Substitutions in an antibody Fv against a DUF4926 domain-containing protein

The target was a DUF4926 domain-containing protein from an Acidobacteriota bacterium: MQRYKVDENVVILAQFAHLYPSHTGVVIRFKPDPFRTTFNEYTIRFPDGSTADLFEFQLIDNISNDVK

The starting heavy and light chains, each numbered sequentially, were: VH: QVQLVESGGGLVKPGGSLRLSCAASGFTFSDYYMTWIRQAPGQGLEWVSYISQDGSETYYADSVKGRFTISRDNAKNSLFLQMNSLRVEDTAVYYCARDDPEYGMDVWGQGTTVTVSS VL: DIQMTQSPSSLSASVGDRVTITCRASQSAEAAYNWYQQKPGKAPKLLIYAFIRLYSGVPSRFSGSGSGTDFTLTISSLQPEDFATYYCQQLYRSPPVTFGQGTRLEIK

This is the structural model for those sequences.
Amino acid sequence: MQRYKVDENVVILAQFAHLYPSHTGVVIRFKPDPFRTTFNEYTIRFPDGSTADLFEFQLIDNISNDVK
Amino acid sequence: QVQLVESGGGLVKPGGSLRLSCAASGFTFSDYYMTWIRQAPGQGLEWVSYISQDGSETYYADSVKGRFTISRDNAKNSLFLQMNSLRVEDTAVYYCARDDPEYGMDVWGQGTTVTVSS
Amino acid sequence: DIQMTQSPSSLSASVGDRVTITCRASQSAEAAYNWYQQKPGKAPKLLIYAFIRLYSGVPSRFSGSGSGTDFTLTISSLQPEDFATYYCQQLYRSPPVTFGQGTRLEIK
Repeated sequence: MQRYKVDENVVILAQFAHLYPSHTGVVIRFKPDPFRTTFNEYTIRFPDGSTADLFEFQLIDNISNDVK
Repeated sequence: QVQLVESGGGLVKPGGSLRLSCAASGFTFSDYYMTWIRQAPGQGLEWVSYISQDGSETYYADSVKGRFTISRDNAKNSLFLQMNSLRVEDTAVYYCARDDPEYGMDVWGQGTTVTVSS
Repeated sequence: DIQMTQSPSSLSASVGDRVTITCRASQSAEAAYNWYQQKPGKAPKLLIYAFIRLYSGVPSRFSGSGSGTDFTLTISSLQPEDFATYYCQQLYRSPPVTFGQGTRLEIK
């Protein structure tokens, strides 16, 4: 349901990373999608202090995502 | 264990009607959007219709709007497609599938064949 | 309407080959992409969801990637059971969903 927690470090998938100031950041807010959890949004704070809203499908955790 | 089984396919003349059923087992049916997808002979997959968990929202491909009605009975773990005013181009194998919010269409039935021919 | 075009539409390959199948969207959209395998006379099976994620039970030789409007399925070392038709699917926040026209992978 909610894949990433507030305060969790996340990585932006390589195919989307060029759109953002960093390819890593910290989750500061969760915005659930009413239809598909794939489209859940997270507000990410980057190392430079800026923020952006990213879809769950753009993210992987800072540890292996292939483990259940 | 998780399973969808379609039934109700057959041969029908143009302008006729047919009702497809899909029986679900091994999961909590009412937690999922359900969908019908069809595949004409030798062709690709075509989405036909969606229905929300409680049946309150329905969606149709333009090619079937006004002719097909999707419905569900959560007490009986059953999904339905009422097909009216059938045309030759509706000839296809019809699959039901569940639509998981994370995975998408992760469980499909084996399909039921509808043939519309004079 | 967003159209999904797969390339190639058919492909001949040998066991052990590395195979890449591409799916192209007619325009960029906030969408996720899935990949399905279908063998003759059988229903499709989900392989890859949300661009890169392997569905349960799918062998690790399957992988997904993509950028912009081009998305790929790769089979790193083709096995005899991999000869099938492959479909990409674009998913939005709401219906409709769109399938590619399919890529048939045949034994050489």

All structures and binding effects described here were computed, not measured.

Trial 1. Light-chain L91F and Y92M were made together in CDR-L3, where L91 had packed against target R36 and Y92 had formed a backbone hydrogen bond to it. All told, the variant was predicted to bind about as well as the starting design, which remained the running best. The larger F91 reached target T38 and F39 as well as R36, but M92 only grazed R36 and F39, and light-chain P95 lost its packing on target F35. The gains and losses may have cancelled.

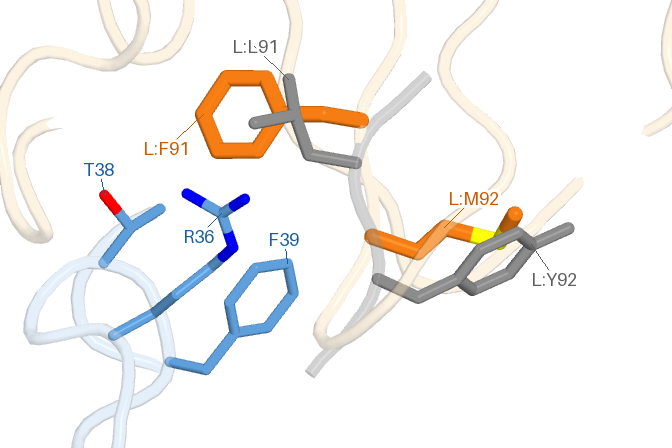
Light-chain L91F and Y92M beside target R36, T38 and F39, with old side chains in gray, new ones in orange and target residues in blue. The close-ups each come from a single predicted structure, whose polar contacts are dashed; a bond that most other predictions lack is treated as absent in the text.

Trial 2. Light-chain A31S added a hydroxyl to a CDR-L1 residue that had only brushed target F39 and F57. The predicted effect was no real difference in affinity, and the substitution was set aside. Serine made the same faint contacts, and its hydroxyl apparently found no partner on these aromatic side chains.

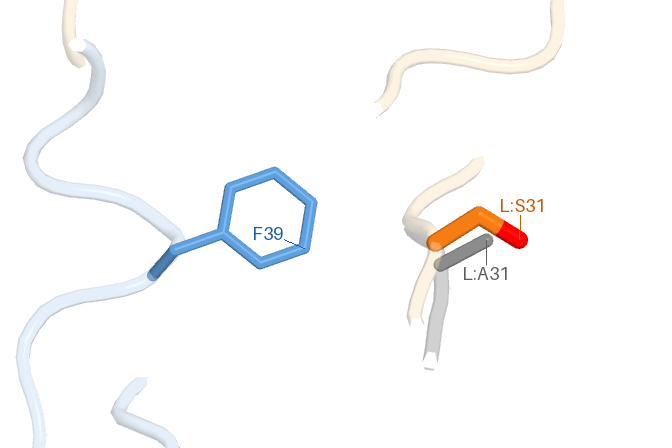
Light-chain A31S beside target F39.

Trial 3. Light-chain S94Q lengthened a CDR-L3 side chain at the fringe of target F35. Assessed against the target, the variant showed essentially no change in computed affinity and was not kept. Glutamine touched F35 as lightly as serine had, so the extra length seemed to add nothing useful.

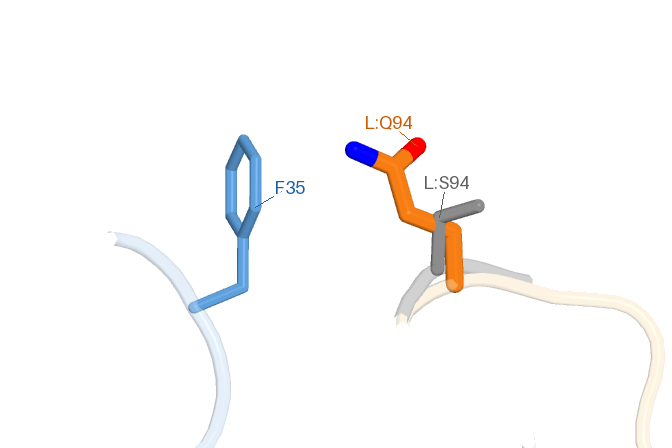
Light-chain S94Q beside target F35.

Trial 4. Heavy-chain Y33N in CDR-H1 was combined with heavy-chain D100R in CDR-H3. Y33 had packed on target F35, and D100 had made marginal contact with target R36. Given these substitutions, the variant was expected to fall short of the running best in binding, and it was discarded. The complex could not be modelled with confidence. Removing an aromatic partner for F35 and reversing a charge near the positive R36 were both plausible causes, which the trial could not separate.

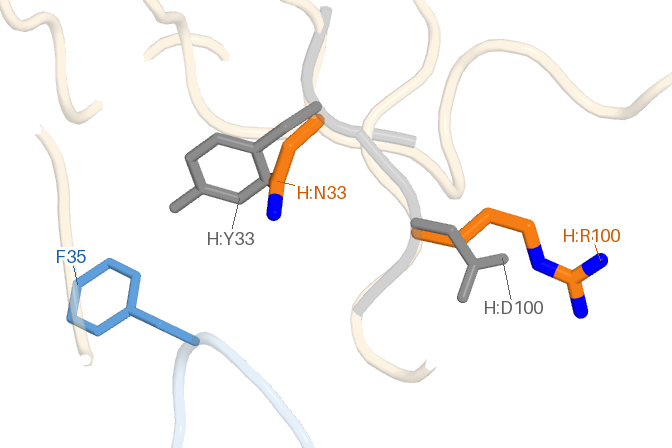
Heavy-chain Y33N and D100R, shown with target F35.

Trial 5. Heavy-chain P101Q was paired with light-chain Y92F. P101, in CDR-H3, had hydrogen-bonded through its backbone to target T37 and T38, while Y92 had made its backbone bond to target R36. Under this variant, interaction with the target was predicted to be largely unaffected, and the starting design stayed in place. Q101 kept the T37 bonds and lost the one to T38, but it also packed on target F35 and hydrogen-bonded to the backbone of P34 and F35. F92 retained the R36 bond, which needed no tyrosine hydroxyl. The new contacts brought no evident net benefit.

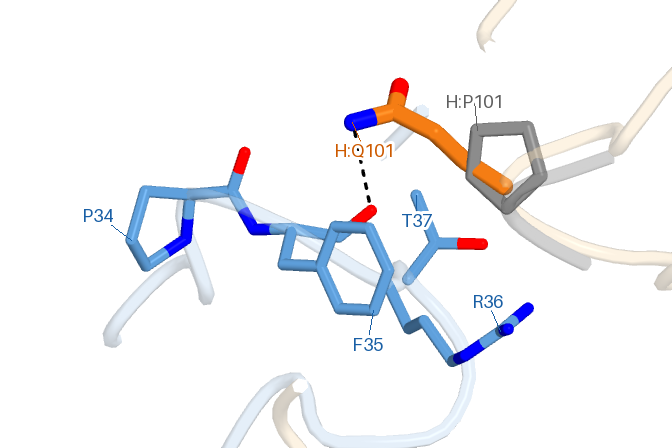
Heavy-chain P101Q beside target P34, F35, R36 and T37.

Trial 6. Heavy-chain Y33D, at the contact with target F35, was made with light-chain R53Y in CDR-L2. R53 had packed against target R3, despite their like charges, and had hydrogen-bonded to target Y4 and the backbone of L59. Overall, the variant was predicted to bind more weakly and was dropped. No reliable binding arrangement emerged. Tyrosine would have removed the charge repulsion but probably could not reproduce arginine's hydrogen bonds, and aspartate was a poor chemical match for F35. Either could have accounted for the loss.

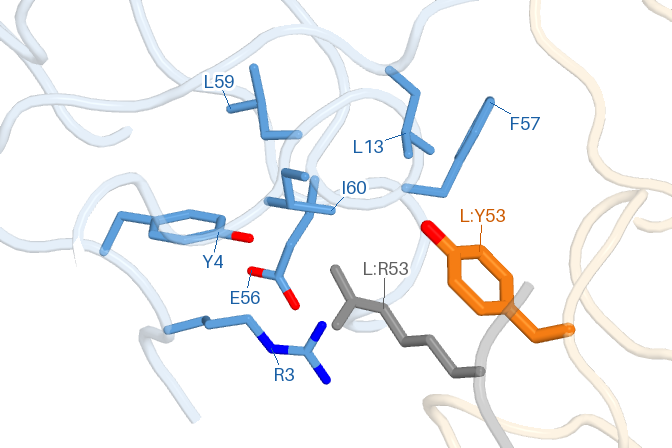
Light-chain R53Y among target R3, Y4, L13, E56, F57, L59 and I60.

Trial 7. Light-chain A31S was tried again, now with light-chain F51N in CDR-L2. A31 had lain at the edge of target F39 and F57, and F51 had packed on target F16 and F57. The prediction pointed to a gain in affinity, and this variant became the running best. S31 and N51 each only skimmed F16 and F57, and heavy-chain E102 lost a backbone hydrogen bond to target T38. However, light-chain framework residues G68 and F71 gained a backbone hydrogen bond and a packing contact, respectively, with target Q15, and light-chain L91 now packed on target F39. Removing the bulky ring may have let the light chain settle differently against the target. Since A31S alone had been neutral, F51N was the likelier cause, though it may have needed the serine.

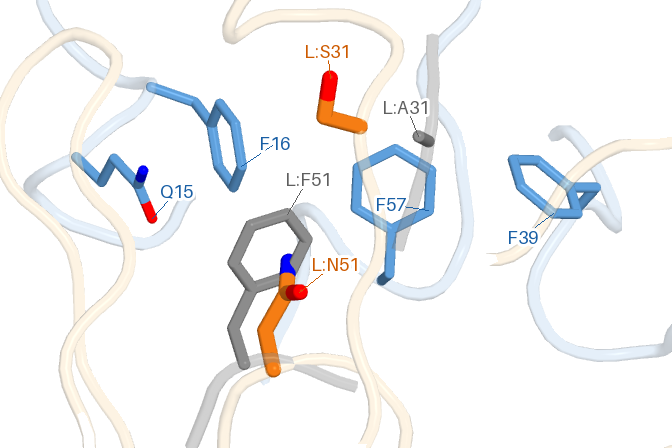
Light-chain F51N and A31S near target Q15, F16, F39 and F57.

Trial 8. Light-chain N51T and P95N were introduced into the new running best. N51 had lightly touched target F16 and F57, and P95, in CDR-L3, had packed on target F35. The variant showed a large loss in computed affinity and was rejected. Its position on the target was too uncertain to assign contacts. Branched threonine may have fitted poorly at position 51, or losing proline may have loosened CDR-L3 and removed a nonpolar surface from F35.

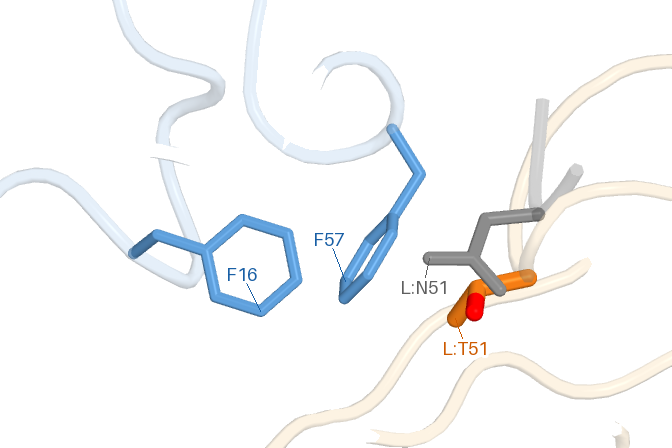
Light-chain N51T beside target F16 and F57.

Trial 9. Heavy-chain P101W placed a large aromatic side chain on the residue whose backbone had hydrogen-bonded to target T37. With this substitution, binding was expected to be weaker than that of the running best, so proline stayed. W101 preserved the T37 bonds and added no new packing, and the contacts therefore did not explain the loss. As glutamine had been tolerated in trial 5, albeit in a different background, tryptophan's bulk seemed a likelier problem than the absence of proline.

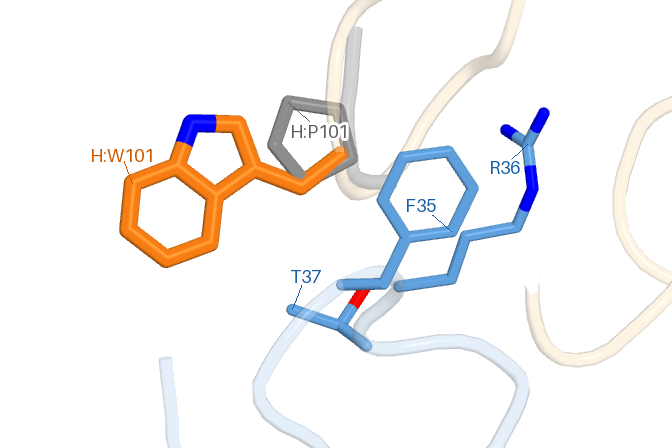
Heavy-chain P101W beside target F35, R36 and T37.

Trial 10. Light-chain S31W enlarged the residue that had brushed target F16 and F57. Interaction with the target was predicted to be disfavoured, and serine was retained. Despite its size, W31 merely grazed F57. Heavy-chain E102 regained its backbone bond to target T38, but light-chain L91 lost its packing on target R36. The indole ring appeared to shift the interface without finding a place among the nearby phenylalanines.

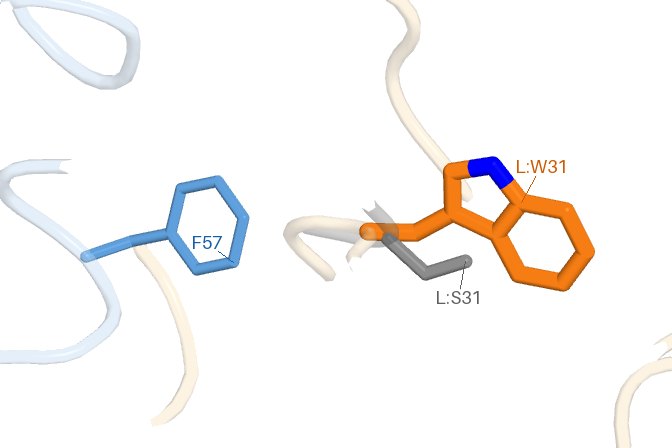
Light-chain S31W beside target F57.

Trial 11. Light-chain I52V removed one carbon from a CDR-L2 side chain that had packed on target L13. On balance, the variant was predicted to bind less strongly and was not carried forward. Valine still packed on L13, so no contact disappeared outright. The shorter side chain probably filled this hydrophobic site less completely.

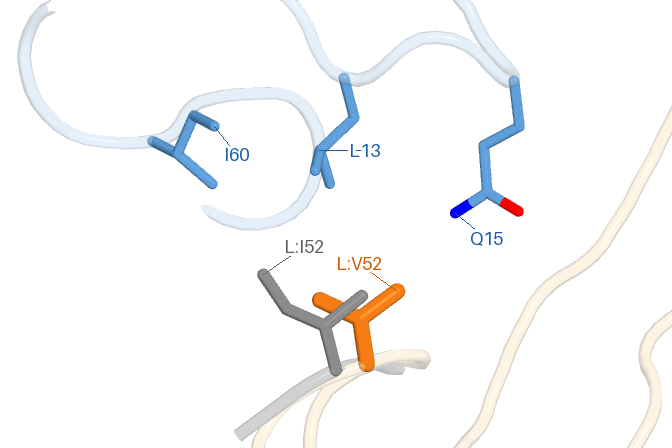
Light-chain I52V near target L13, Q15 and I60.

Trial 12. Light-chain S31D introduced a negative charge where serine had sat at the margin of target F16 and F57. The computed result suggested a loss in affinity, and the running best stood. D31 kept only a faint contact with F57. A carboxylate is costly to shield from water beside nonpolar rings when it has no partner. Taken with the alanine and tryptophan results, this implied that position 31 suited a small, uncharged residue.

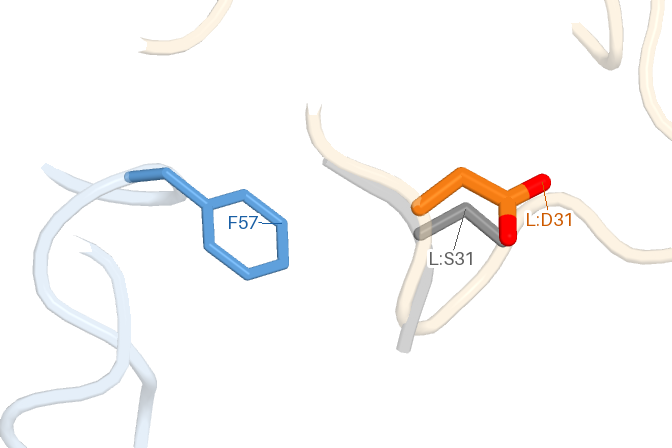
Light-chain S31D beside target F57.

Trial 13. Light-chain Y49K, in the framework, was combined with light-chain N51P. Y49 had made slight contact with target R3, and N51 with target F16 and F57. The variant's predicted affinity was far lower, and neither substitution was kept. There was no trustworthy model of the bound state. Lysine could have been repelled by R3, especially with light-chain R53 already close to it, and proline could have distorted the CDR-L2 backbone.

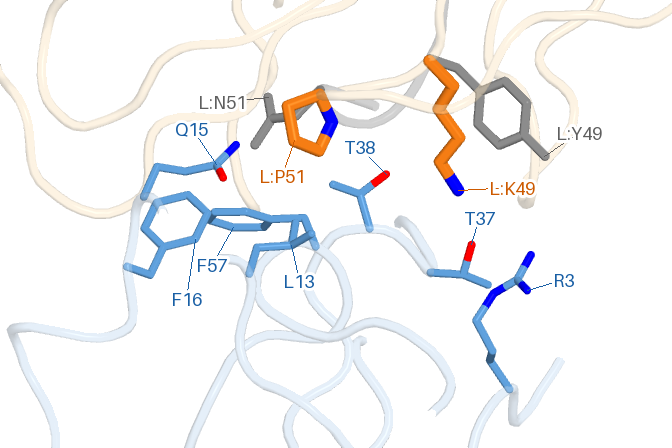
Light-chain N51P and Y49K, shown with target R3, L13, Q15, F16, T37, T38 and F57.

Trial 14. Light-chain A29E replaced a CDR-L1 alanine that had formed a backbone hydrogen bond to target Q58. Given this substitution, the variant was expected to surpass the running best in binding, and it took that place. E29 hydrogen-bonded to target H18 instead. Its neighbour, light-chain E30, gained packing on target L19 and hydrogen bonds to target Y20 and Q58. Glutamate probably had the reach and the acceptor oxygens to engage the histidine, thereby positioning the loop so that E30 could contribute too.

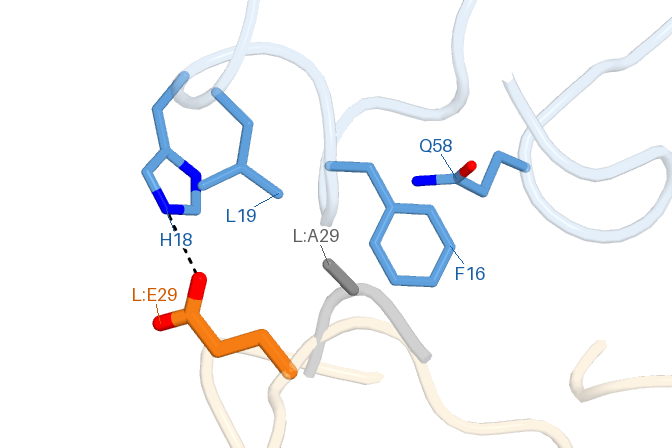
Light-chain A29E near target F16, H18, L19 and Q58.

Trial 15. Heavy-chain Y33F and light-chain Y92F each removed a tyrosine hydroxyl. Y33 had packed on target F35, and Y92 had made a backbone hydrogen bond to target R36. Under this variant, the modelled interaction was disfavoured, so both tyrosines stayed. The phenylalanines kept those contacts, but light-chain E29 lost its bond to target H18 and packed on L19, while light-chain E30 exchanged target L19 and Y20 for packing on F55. This rearrangement may have underlain the loss, although its link to the hydroxyls was unclear. The tolerance of Y92F in trial 5 cast some suspicion on Y33F without isolating it.

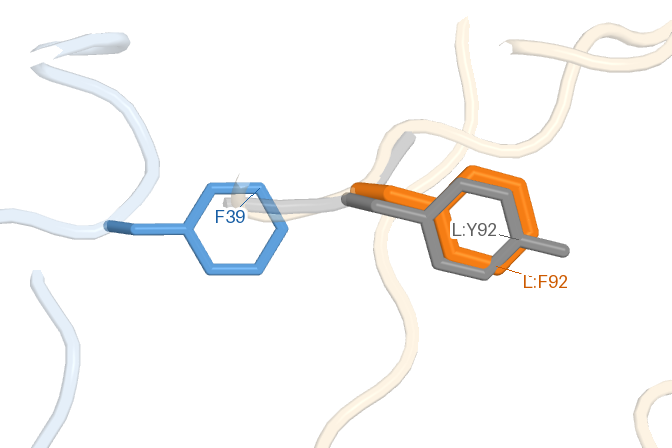
Light-chain Y92F beside target F39.

Trial 16. Light-chain Y49K, at the periphery of target R3, was paired this time with light-chain Y92L, at the backbone bond to target R36. All told, the variant was predicted to bind far more weakly and was abandoned. Its placement on the target could not be established. Both variants containing K49 had now fared very poorly, consistent with repulsion from R3, whereas methionine and phenylalanine had each been tolerated at position 92 in an earlier pair. Y49K was thus the stronger suspect, though it was never tested alone.

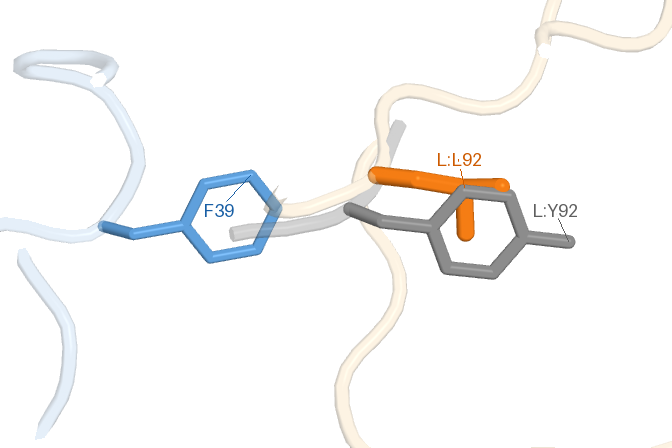
Light-chain Y92L beside target F39.

Trial 17. Heavy-chain D99E was made with light-chain S94K. D99, in CDR-H3, had formed a salt bridge with target R36, and S94 had just reached target F35. The likely effect, by computation, was a loss in affinity, and the pair was not adopted. E99 kept the salt bridge and K94 remained peripheral, but light-chain E29 lost its bond to target H18 and light-chain A32 its packing on target F39. The longer acid may have nudged the Fv out of position, or the added positive charge may have been unwelcome near R36.

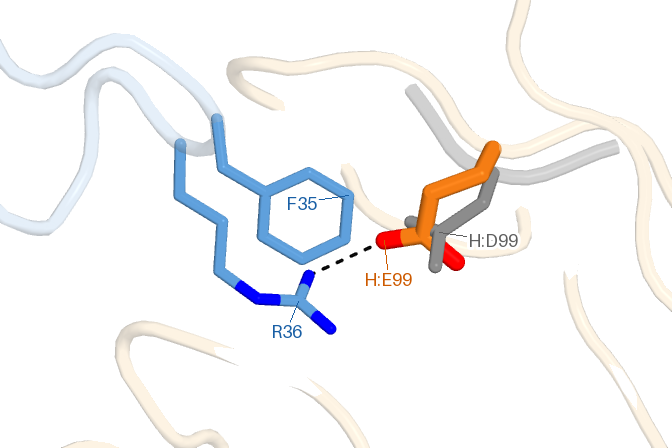
Heavy-chain D99E beside target F35 and R36.

Trial 18. Light-chain V97H put a larger, polar ring at a CDR-L3 position that had been in faint contact with target R36. Against the target, the variant showed a steep drop in computed affinity, and valine was retained. H97 did hydrogen-bond to R36, and backbone bonds appeared from heavy-chain E102 to target T38 and from light-chain E29 and D70 to target Q58 and Q15, respectively. Yet E29 lost target H18, and light-chain E30 lost target L19 and Y20. Accommodating histidine beside R36 may have displaced the CDR-L1 contacts, a cost that the new hydrogen bonds did not appear to offset.

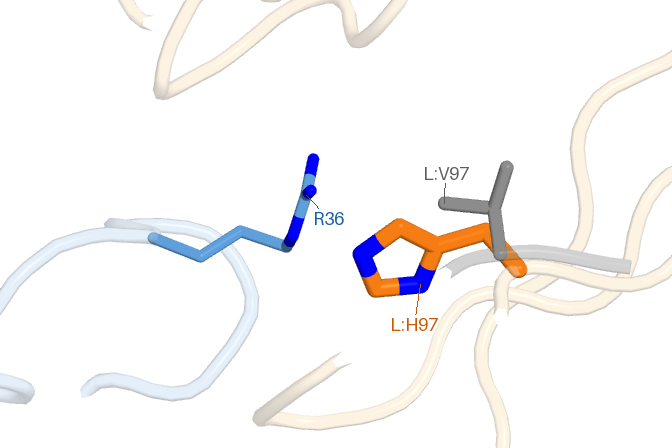
Light-chain V97H beside target R36.

The overall best was the design from trial 14, which carried light-chain A29E, A31S and F51N. It was predicted to bind far better than the starting design, and its modelled interface was of moderate confidence.

Its sequence was: VH: QVQLVESGGGLVKPGGSLRLSCAASGFTFSDYYMTWIRQAPGQGLEWVSYISQDGSETYYADSVKGRFTISRDNAKNSLFLQMNSLRVEDTAVYYCARDDPEYGMDVWGQGTTVTVSS VL: DIQMTQSPSSLSASVGDRVTITCRASQSEESAYNWYQQKPGKAPKLLIYANIRLYSGVPSRFSGSGSGTDFTLTISSLQPEDFATYYCQQLYRSPPVTFGQGTRLEIK

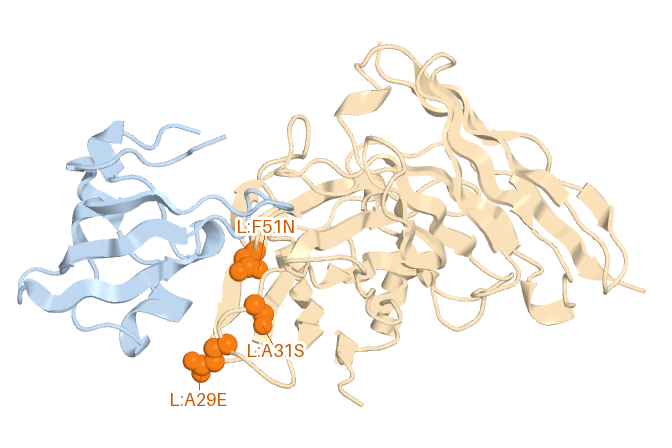
The final complex, with the target in pale blue, the binder in pale orange and the side chains that differ from the start as orange spheres.

The predictions favoured a binder that enclosed the target loop from F35 to F39. Heavy-chain Y33 and light-chain P95 supplied rings against F35. Target R36 was held by the short acid of heavy-chain D99, a hydrogen bond from heavy-chain Y50, packing from light-chain L91 and the backbone of light-chain Y92, while the backbone of heavy-chain P101 bonded to target T37. Light-chain A32, L91 and R93 covered target F39, with A32 also reaching F57 and R93 reaching F55. Nearby, heavy-chain E102 paired with target R3, and light-chain R53 donated hydrogen bonds to target Y4 and L59.

Where the design improved, the predictions favoured glutamates at light-chain 29 and 30 for target H18, L19, Y20 and Q58, and asparagine over phenylalanine at light-chain 51, with the framework lying against target Q15. They also preferred a small, uncharged residue at light-chain 31 and isoleucine over valine at light-chain 52. They argued against tryptophan at heavy-chain 101, tryptophan or aspartate at light-chain 31 and histidine at light-chain 97. Less certainly, because these were changed only in pairs, they argued against lysine at light-chain 49 and against replacing heavy-chain Y33, light-chain N51 or light-chain P95.